User: What surface does this 89-residue minibinder cover on its target, a putative restriction endonuclease domain-containing protein from Sorangium?

Target: MSDCARRATYQDVLDTPPNQVAEVLNGVLHATPRPSVSSRNVTSVLAGELYLPFRRGIKGPGRWALLVEPELHLGTDPDIVIPDIAAWRRDRMPQIPMRNAAIFLAPDWVCEVISPSTEALDRRDKMEIYARELVAHYWLIDPRLRLLEVYRIDGGRFARVGTWEGDVTVRAAPFDAVEIELGVLWQE

Starting binder: LRELPDAVLELLKGVPRIRNILAQYLAFILNVEKNAKDPEAKRLIREFEAELQRAYDNGAEPEEFRRIAHKFSSKFARYIQRKDDEAKD

The predicted pose of the binder on its target:
């Protein structure tokens, strides 16, 4: 019997070398390369664009908590995922659990910055897990294609509700109260 | 309402991983209870309390408390999403 017959656990994540990102998806351990500079740039810039209007309510509605690379334990098995960014409405997360290493409450929004090595997981296994956990919106960003795809939960499955490319300015759900210039995500 | 959750958290003192999980879910659910005015939300809270009380009274394994918390976190997420959809028309 191969090792893949045993469910991967959090200890398997902890045992993964730190130069990789380890996740448990449907009981299987996935170790992938740490994000590239371009991926980290997208994450950093996007988090910056969203923090004032949505975390702090400055020129925007506030009422969100946003975290970069939070460790999430979702469901009862659980699945262990580390999205590039995740956010919770403050009426669902009135206090950020500062004393925990992990968050157990499913986010209301998740963003994954995809790469060739992670794209299949982001579009299949992770999308299914986020839908199961009722994440309301899911963003996929491909910096190679300069592409943003926005998905919304609908009847237990994600439906794509927006696709934008290049240097356009967008109002993308759930953060459609403000405009985001996509070009800033690709700016060298 | 706070008495039962606190008693369950005390029961789980020796299982800190599950205790922490339950605490995060309880913060969400108790915040819904604090602000709920409509009968559907109040009914969901009563169901949650009843299941939690039964598990506590029956000496359930720690994982049962985790399962109950996750189940009701999902029910409340669906409730909130439905209310948001109704507000949009």
């Amino acid at each position: 019997m191969s090792d893949c017959a045993r469910r991967a656990t959090y200890q398997d994540v902890l045992d993964t070398p730190p130069n990789q990102v380890a996740e448990v998806l449907n009981g299987v351990l996935h170790a992938t390369p740490r994000p590239s500079v371009s991926s980290r740039n997208v994450t950093s810039v996007l988090a910056g664009e969203l923090y004032l209007p949505f975390r702090r309510g400055i020129k925007g509605p506030g009422r969100w908590a946003l975290l970069v690379e939070p460790e999430l334990h979702l469901g009862t098995d659980p699945d262990i995922v580390i999205p590039d960014i995740a956010a919770w409405r403050r009426d669902r997360m009135p206090q950020i659990p500062m004393r925990n290493a992990a968050i157990f409450l499913a986010p209301d929004w998740v963003c994954e910055v995809i790469s060739p090595s992670t794209e299949a997981l982001d579009r299949r296994d992770k999308m299914e897990i986020y839908a199961r956990e009722l994440v309301a919106h899911y963003w996929l960003i491909d910096p190679r294609l300069r592409l943003l795809e926005v998905y919304r939960i609908d009847g237990g499955r994600f439906a794509r509700v927006g696709t934008w490319e290049g240097d356009v300015t967008v109002r993308a759900a759930p953060f459609d109260a403000v405009e985001i210039e996509l070009g800033v995500l690709w700016q060298e | 309402l706070r008495e039962l959750p606190d008693a369950v958290l005390e029961l789980l003192k020796g299982v800190p991983r599950i205790r922490n999980i339950l605490a995060q879910y309880l913060a969400f659910i108790l915040n819904v209870e604090k602000n709920a005015k409509d009968p559907e939300a109040k009914r969901l809270i009563r169901e949650f309390e009843a299941e939690l009380q039964r598990a506590y009274d029956n000496g359930a394994e720690p994982e049962e408390f985790r399962r109950i918390a996750h189940k009701f976190s999902s029910k409340f997420a669906r409730y909130i999403q439905r209310k948001d959809d109704e507000a949009k028309d």

Advisor: Mostly loops. The binder's second helix lies along target residues Asp91 to Leu105, while its fourth reaches the target's Gly75, Thr76, Arg89, Glu133 and Leu134. The structures, and every gain, loss or tie described here, are computed rather than measured.

User: Is the binder improved by Gln24 to Leu, Ala27 to Ile and Gln81 to Met?

Advisor: Gln24 hydrogen-bonds to target Asn100 and the backbone of Ala102 and Phe104, Ala27 grazes target Pro94, and Gln81 bonds to target Leu134's backbone. Predicted binding worsens greatly. No reliable pose emerges, but the likely cost is that nonpolar side chains cannot make those bonds.

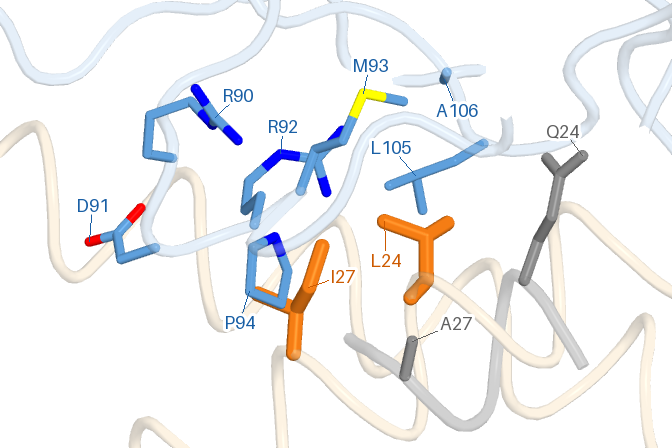
Gln24 to Leu and Ala27 to Ile, overlaid on the earlier pose near target Arg92, Pro94 and Leu105, with old side chains gray, new ones orange and target residues blue. Each close-up shows one of several predicted models, with close polar atoms joined by dashes; the text follows the consensus of the predictions, so the two can differ.

User: What happens to affinity with Arg17 to Leu, Ile21 to Val and Arg78 to Ala?

Advisor: Arg17 skims target His73 and Pro78, while Ile21 and Arg78 rest on target Phe104 and Leu134 respectively. Predicted affinity falls sharply. Leu17 and Val21 both meet Phe104, but Ala78 hardly reaches Leu134 and binder Gln81 loses its bond there, so a looser hold on Leu134 may contribute.

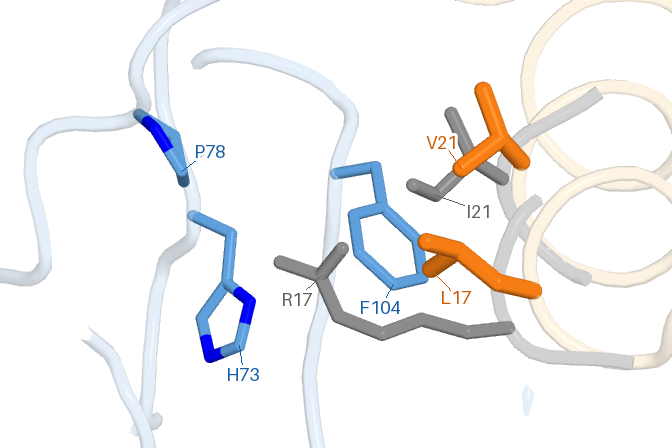
Arg17 to Leu and Ile21 to Val, with target His73, Pro78 and Phe104.

User: Do Ile21 to Val and Asn31 to Val make a better binder?

Advisor: Ile21 touches target Phe104; Asn31 bonds to target Asp91's backbone and lies against Pro94. The prediction is a much worse binder, with no dependable pose. Valine cannot replace asparagine's hydrogen bond, though either substitution could be responsible.

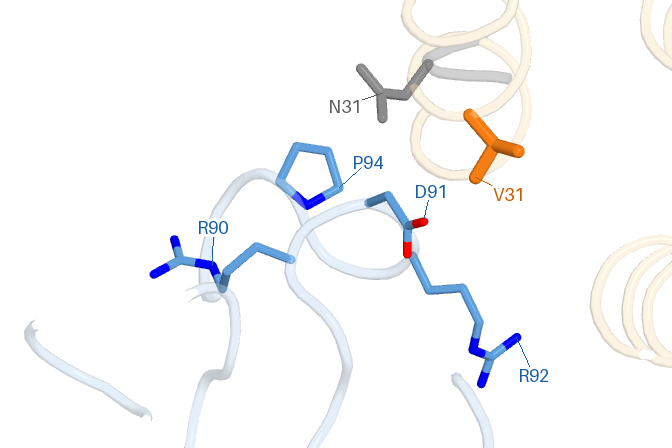
Asn31 to Val, overlaid on the earlier pose near target Asp91 and Pro94.

User: Does Ser74 to Lys enhance binding?

Advisor: Ser74, on the fourth helix, only brushes target Leu134. Lysine is predicted to enhance binding, making this variant the reference, the design later rounds build on and are compared with. Its length probably helps, letting it lie against Leu134 and hydrogen-bond to target Arg132's backbone.

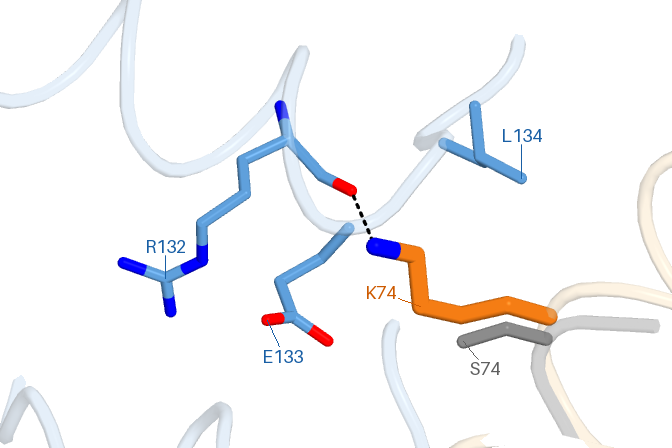
Ser74 to Lys, with target Arg132, Glu133 and Leu134.

User: Is combining Ile21 to Leu, Arg78 to Val and Asp84 to Ala an improvement or a regression?

Advisor: Ile21 contacts target Phe104, Arg78 contacts target Leu134, and Asp84 forms a salt bridge with target Arg89. It is a large predicted regression. Leu21 keeps its contact, but Val78 scarcely reaches Leu134 and the salt bridge disappears. Binder Phe28 and Gln81 also lose contacts, and these losses plausibly add up.

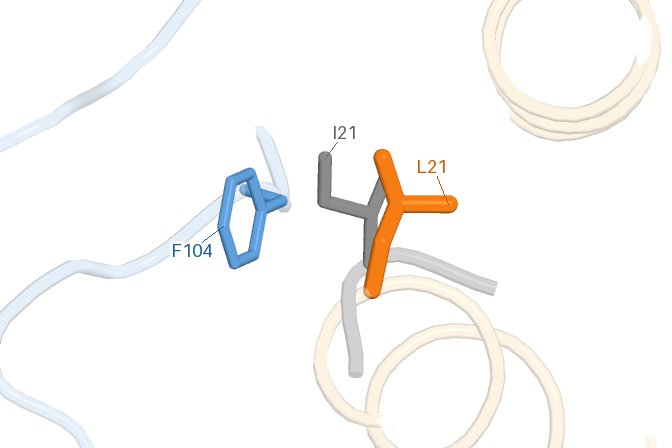
Ile21 to Leu, with target Phe104.

User: Is the binder improved by Arg66 to Asn?

Advisor: Arg66 leans on target Thr76 and bonds to its backbone. Predicted binding hardly changes, so the reference stays. Asn66 makes no lasting contact, but binder Arg67 now meets Thr76, perhaps compensating.

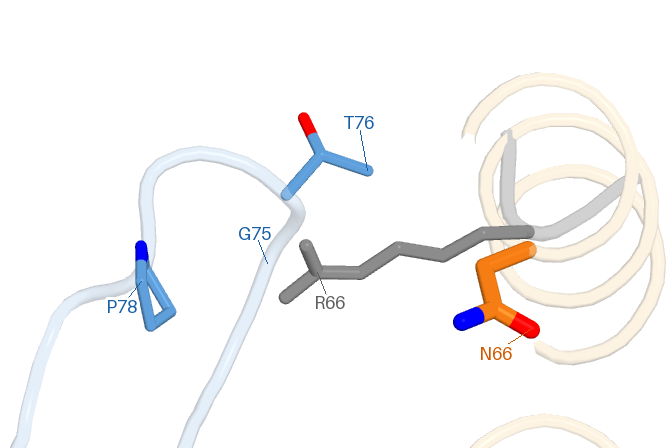
Arg66 to Asn, with target Gly75, Thr76 and Pro78.

User: What happens to affinity with Ile21 to Gln and Arg66 to Val?

Advisor: The old residues touch target Phe104 and Thr76 respectively. Predicted affinity rises, and both substitutions enter the reference. Gln21 still meets Phe104 and Val66 leaves the target. Binder Arg17 gains Phe104 contact and a bond to target His73, while binder Tyr25 loses its bond to Phe104's backbone. The rearrangement may explain the gain, but neither substitution is tested alone.

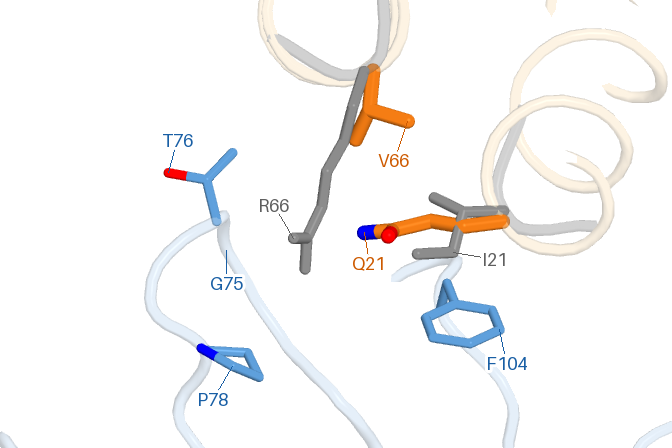
Arg66 to Val and Ile21 to Gln, with target Gly75, Thr76 and Phe104.

User: Do Phe28 to Tyr, Lys74 to Asp and Ile80 to Tyr make a better binder?

Advisor: Phe28 sits against target Arg92 and Leu105, Ile80 also touches Arg92, and Lys74 bonds to target Arg132's backbone. The modelled binder is far worse. The pose shifts, Tyr28 only grazes Arg92 and Tyr80 loses steady contact, suggesting the tyrosines fit poorly. Asp74 touches target Leu134 but cannot donate lysine's hydrogen bond.

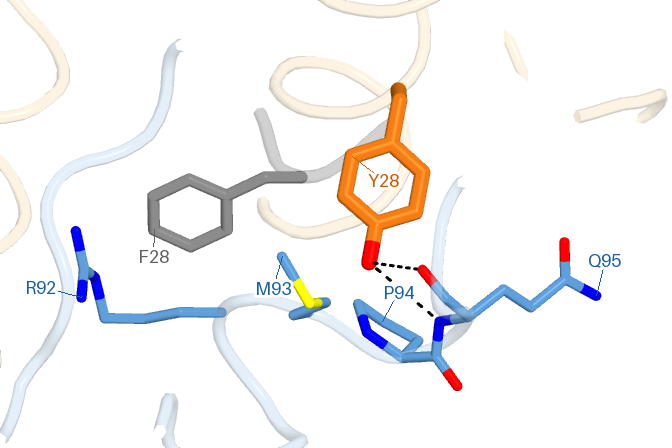
Phe28 to Tyr near target Arg92 and Pro94, with the old binder overlaid on the new pose.

User: Does pairing His70 to Lys with Gln81 to Asn enhance binding?

Advisor: His70 covers target Gly75 and Thr76 and bonds to Glu133; Gln81 bonds to target Leu134's backbone. Computed binding is greatly reduced. Lys70 bonds only to Gly75's backbone, and Asn81 just brushes Leu134. Histidine's ring and glutamine's extra reach may suit these spots better.

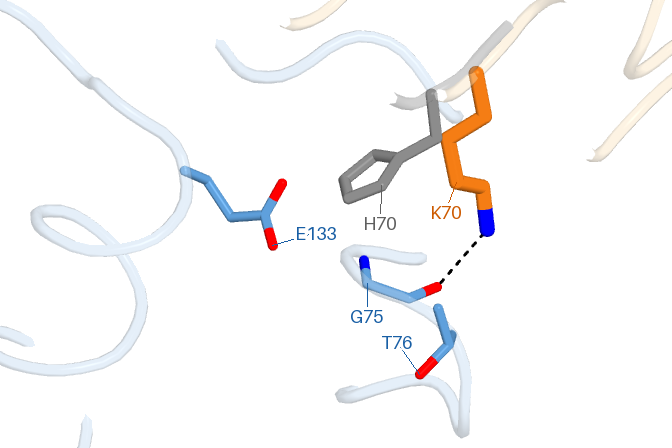
His70 to Lys, with target Gly75, Thr76 and Glu133.

User: Are Pro5 to Ala, Ala77 to Thr and Asp89 to Arg together an improvement or a regression?

Advisor: Binder Pro5 and Asp89 have no lasting target contact, and Ala77 grazes target Arg92. This is a predicted improvement, and all three join the reference. Thr77 hydrogen-bonds to Arg92 and nestles against target Leu134, which suits its mix of hydroxyl and methyl groups. The other two still make no steady contact, though indirect contributions remain possible.

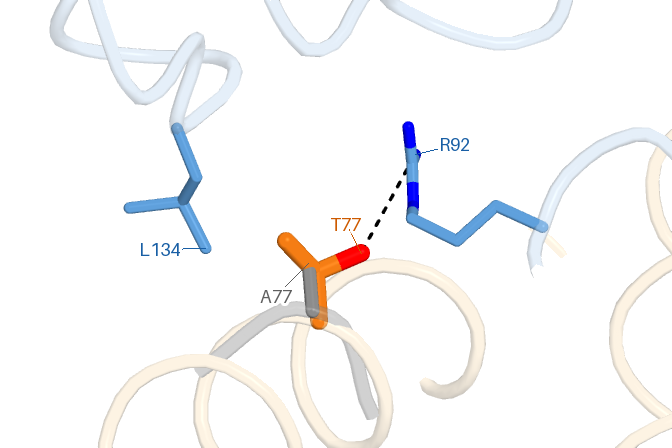
Ala77 to Thr, with target Arg92 and Leu134.

User: Is the binder improved by Ala7 to Arg, Arg17 to Tyr and Asn35 to Leu?

Advisor: Of these, only Arg17 steadily touches the target, at Tyr10. Predicted binding worsens severely. Without a trustworthy pose, the contacts cannot explain why.

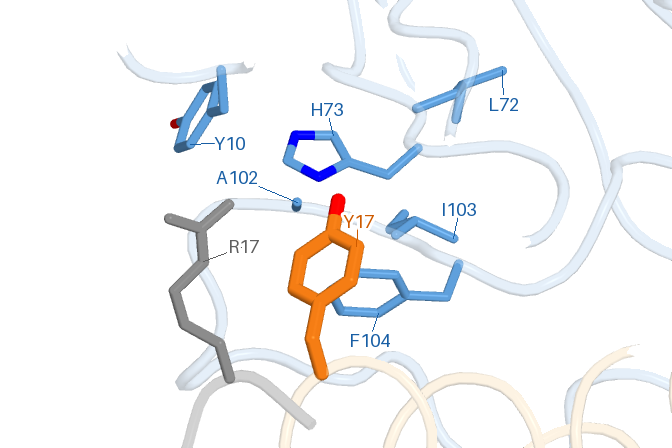
Arg17 to Tyr, overlaid on the earlier pose near target Tyr10, His73 and Phe104.

User: What happens to affinity with Phe28 to Ile?

Advisor: Phe28 spans target Arg92 and Leu105. Predicted affinity drops steeply. Ile28 keeps only Arg92, and binder Tyr25 also loses Leu105, suggesting that a smaller, branched side chain cannot replace the broad ring.

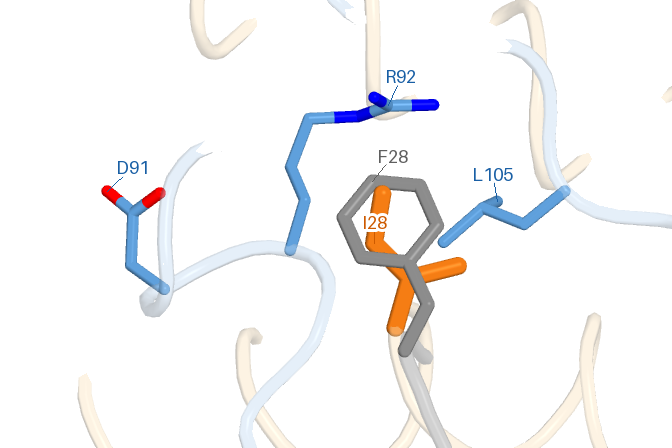
Phe28 to Ile, with target Asp91, Arg92 and Leu105.

User: Do Gln24 to Asp and Thr77 to Lys make a better binder?

Advisor: Besides its hydrogen bonds, Gln24 fits against target Pro97, Ile103 and Phe104; Thr77 bonds to target Arg92. A far worse binder is predicted. Asp24 retains only Phe104. Lys77 gains backbone bonds to target Pro107, Glu133 and Leu134 but puts positive charge beside Arg92. Lost loop contacts and repulsion could both matter.

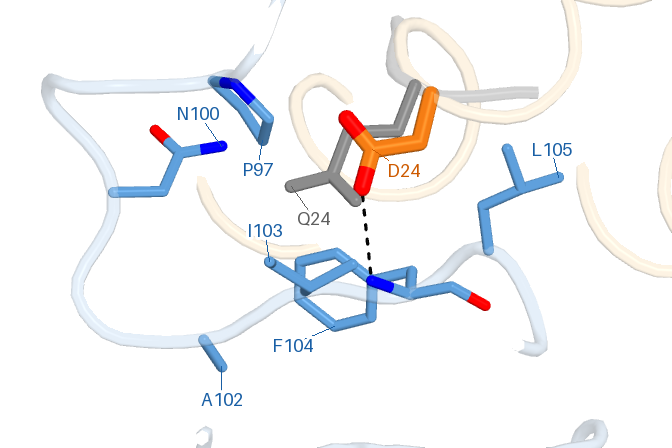
Gln24 to Asp, with target Pro97, Asn100, Ala102 and Phe104.

User: Does Gln24 to Ile alone enhance binding?

Advisor: Gln24 bonds to the target loop at Asn100, Ala102 and Phe104. Isoleucine reduces predicted binding. It still touches target Pro97 and Phe104 but makes none of those bonds, so nonpolar contact seems an inadequate replacement.

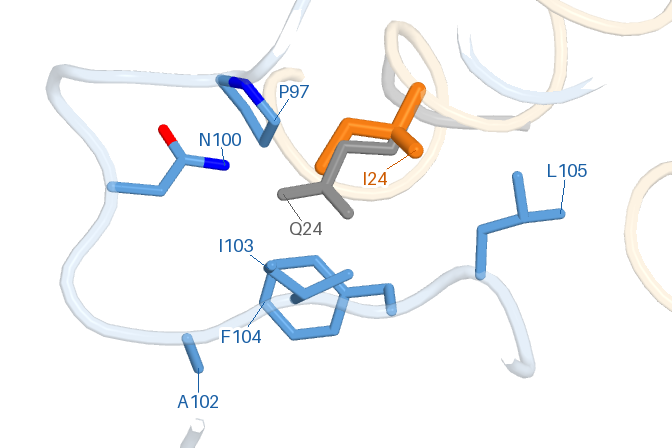
Gln24 to Ile, with target Pro97, Asn100 and Phe104.

User: Is Thr77 to Trp an improvement or a regression?

Advisor: Thr77 bonds to target Arg92 and touches Leu134. This round is a predicted regression. Trp77 contacts target Arg89, Arg92, Asp108 and Leu134, bonding to the last one's backbone. However, the Arg92 bond goes and binder Ile80 loses Arg92, so the bulky ring may crowd its neighbor.

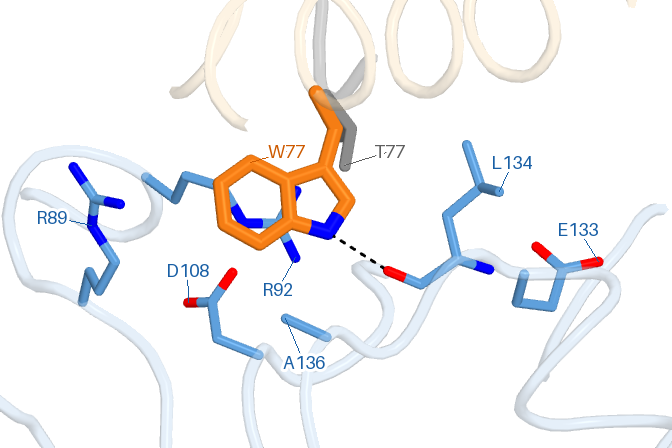
Thr77 to Trp, with target Arg89, Arg92, Asp108 and Leu134.

User: Which design comes out best?

Advisor: The one combining Pro5 to Ala, Ile21 to Gln, Arg66 to Val, Ser74 to Lys, Ala77 to Thr and Asp89 to Arg. It is predicted to bind far better than the start, with a confidently modelled interface.

Its sequence: LRELADAVLELLKGVPRIRNQLAQYLAFILNVEKNAKDPEAKRLIREFEAELQRAYDNGAEPEEFVRIAHKFSKKFTRYIQRKDDEAKR

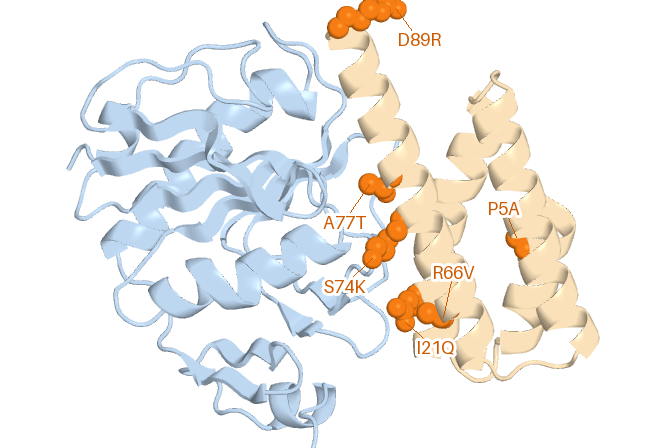
The final complex, with the target pale blue, the binder pale orange and side chains that differ from the start as orange spheres.

User: What does this target want from a binder?

Advisor: On the binder's second helix, the predictions favor Gln24 bonding to the target loop from Asn100 to Phe104, and Phe28 spanning target Arg92 and Leu105. The best design also has Gln21 bonding to target Gly75's backbone and Asn31 to target Asp91's.

On the fourth helix, they favor a long hydrogen-bond donor at 74 and a compact polar residue such as threonine at 77. Binder His70, Arg78, Ile80, Gln81 and Asp84 look worth keeping for their contacts, though they are only tested in combinations. Position 66 appears tolerant.

The predictions discourage nonpolar residues at 24, replacing the ring at 28 with isoleucine, and bulk or possibly positive charge at 77, even when the larger side chain touches more of the target.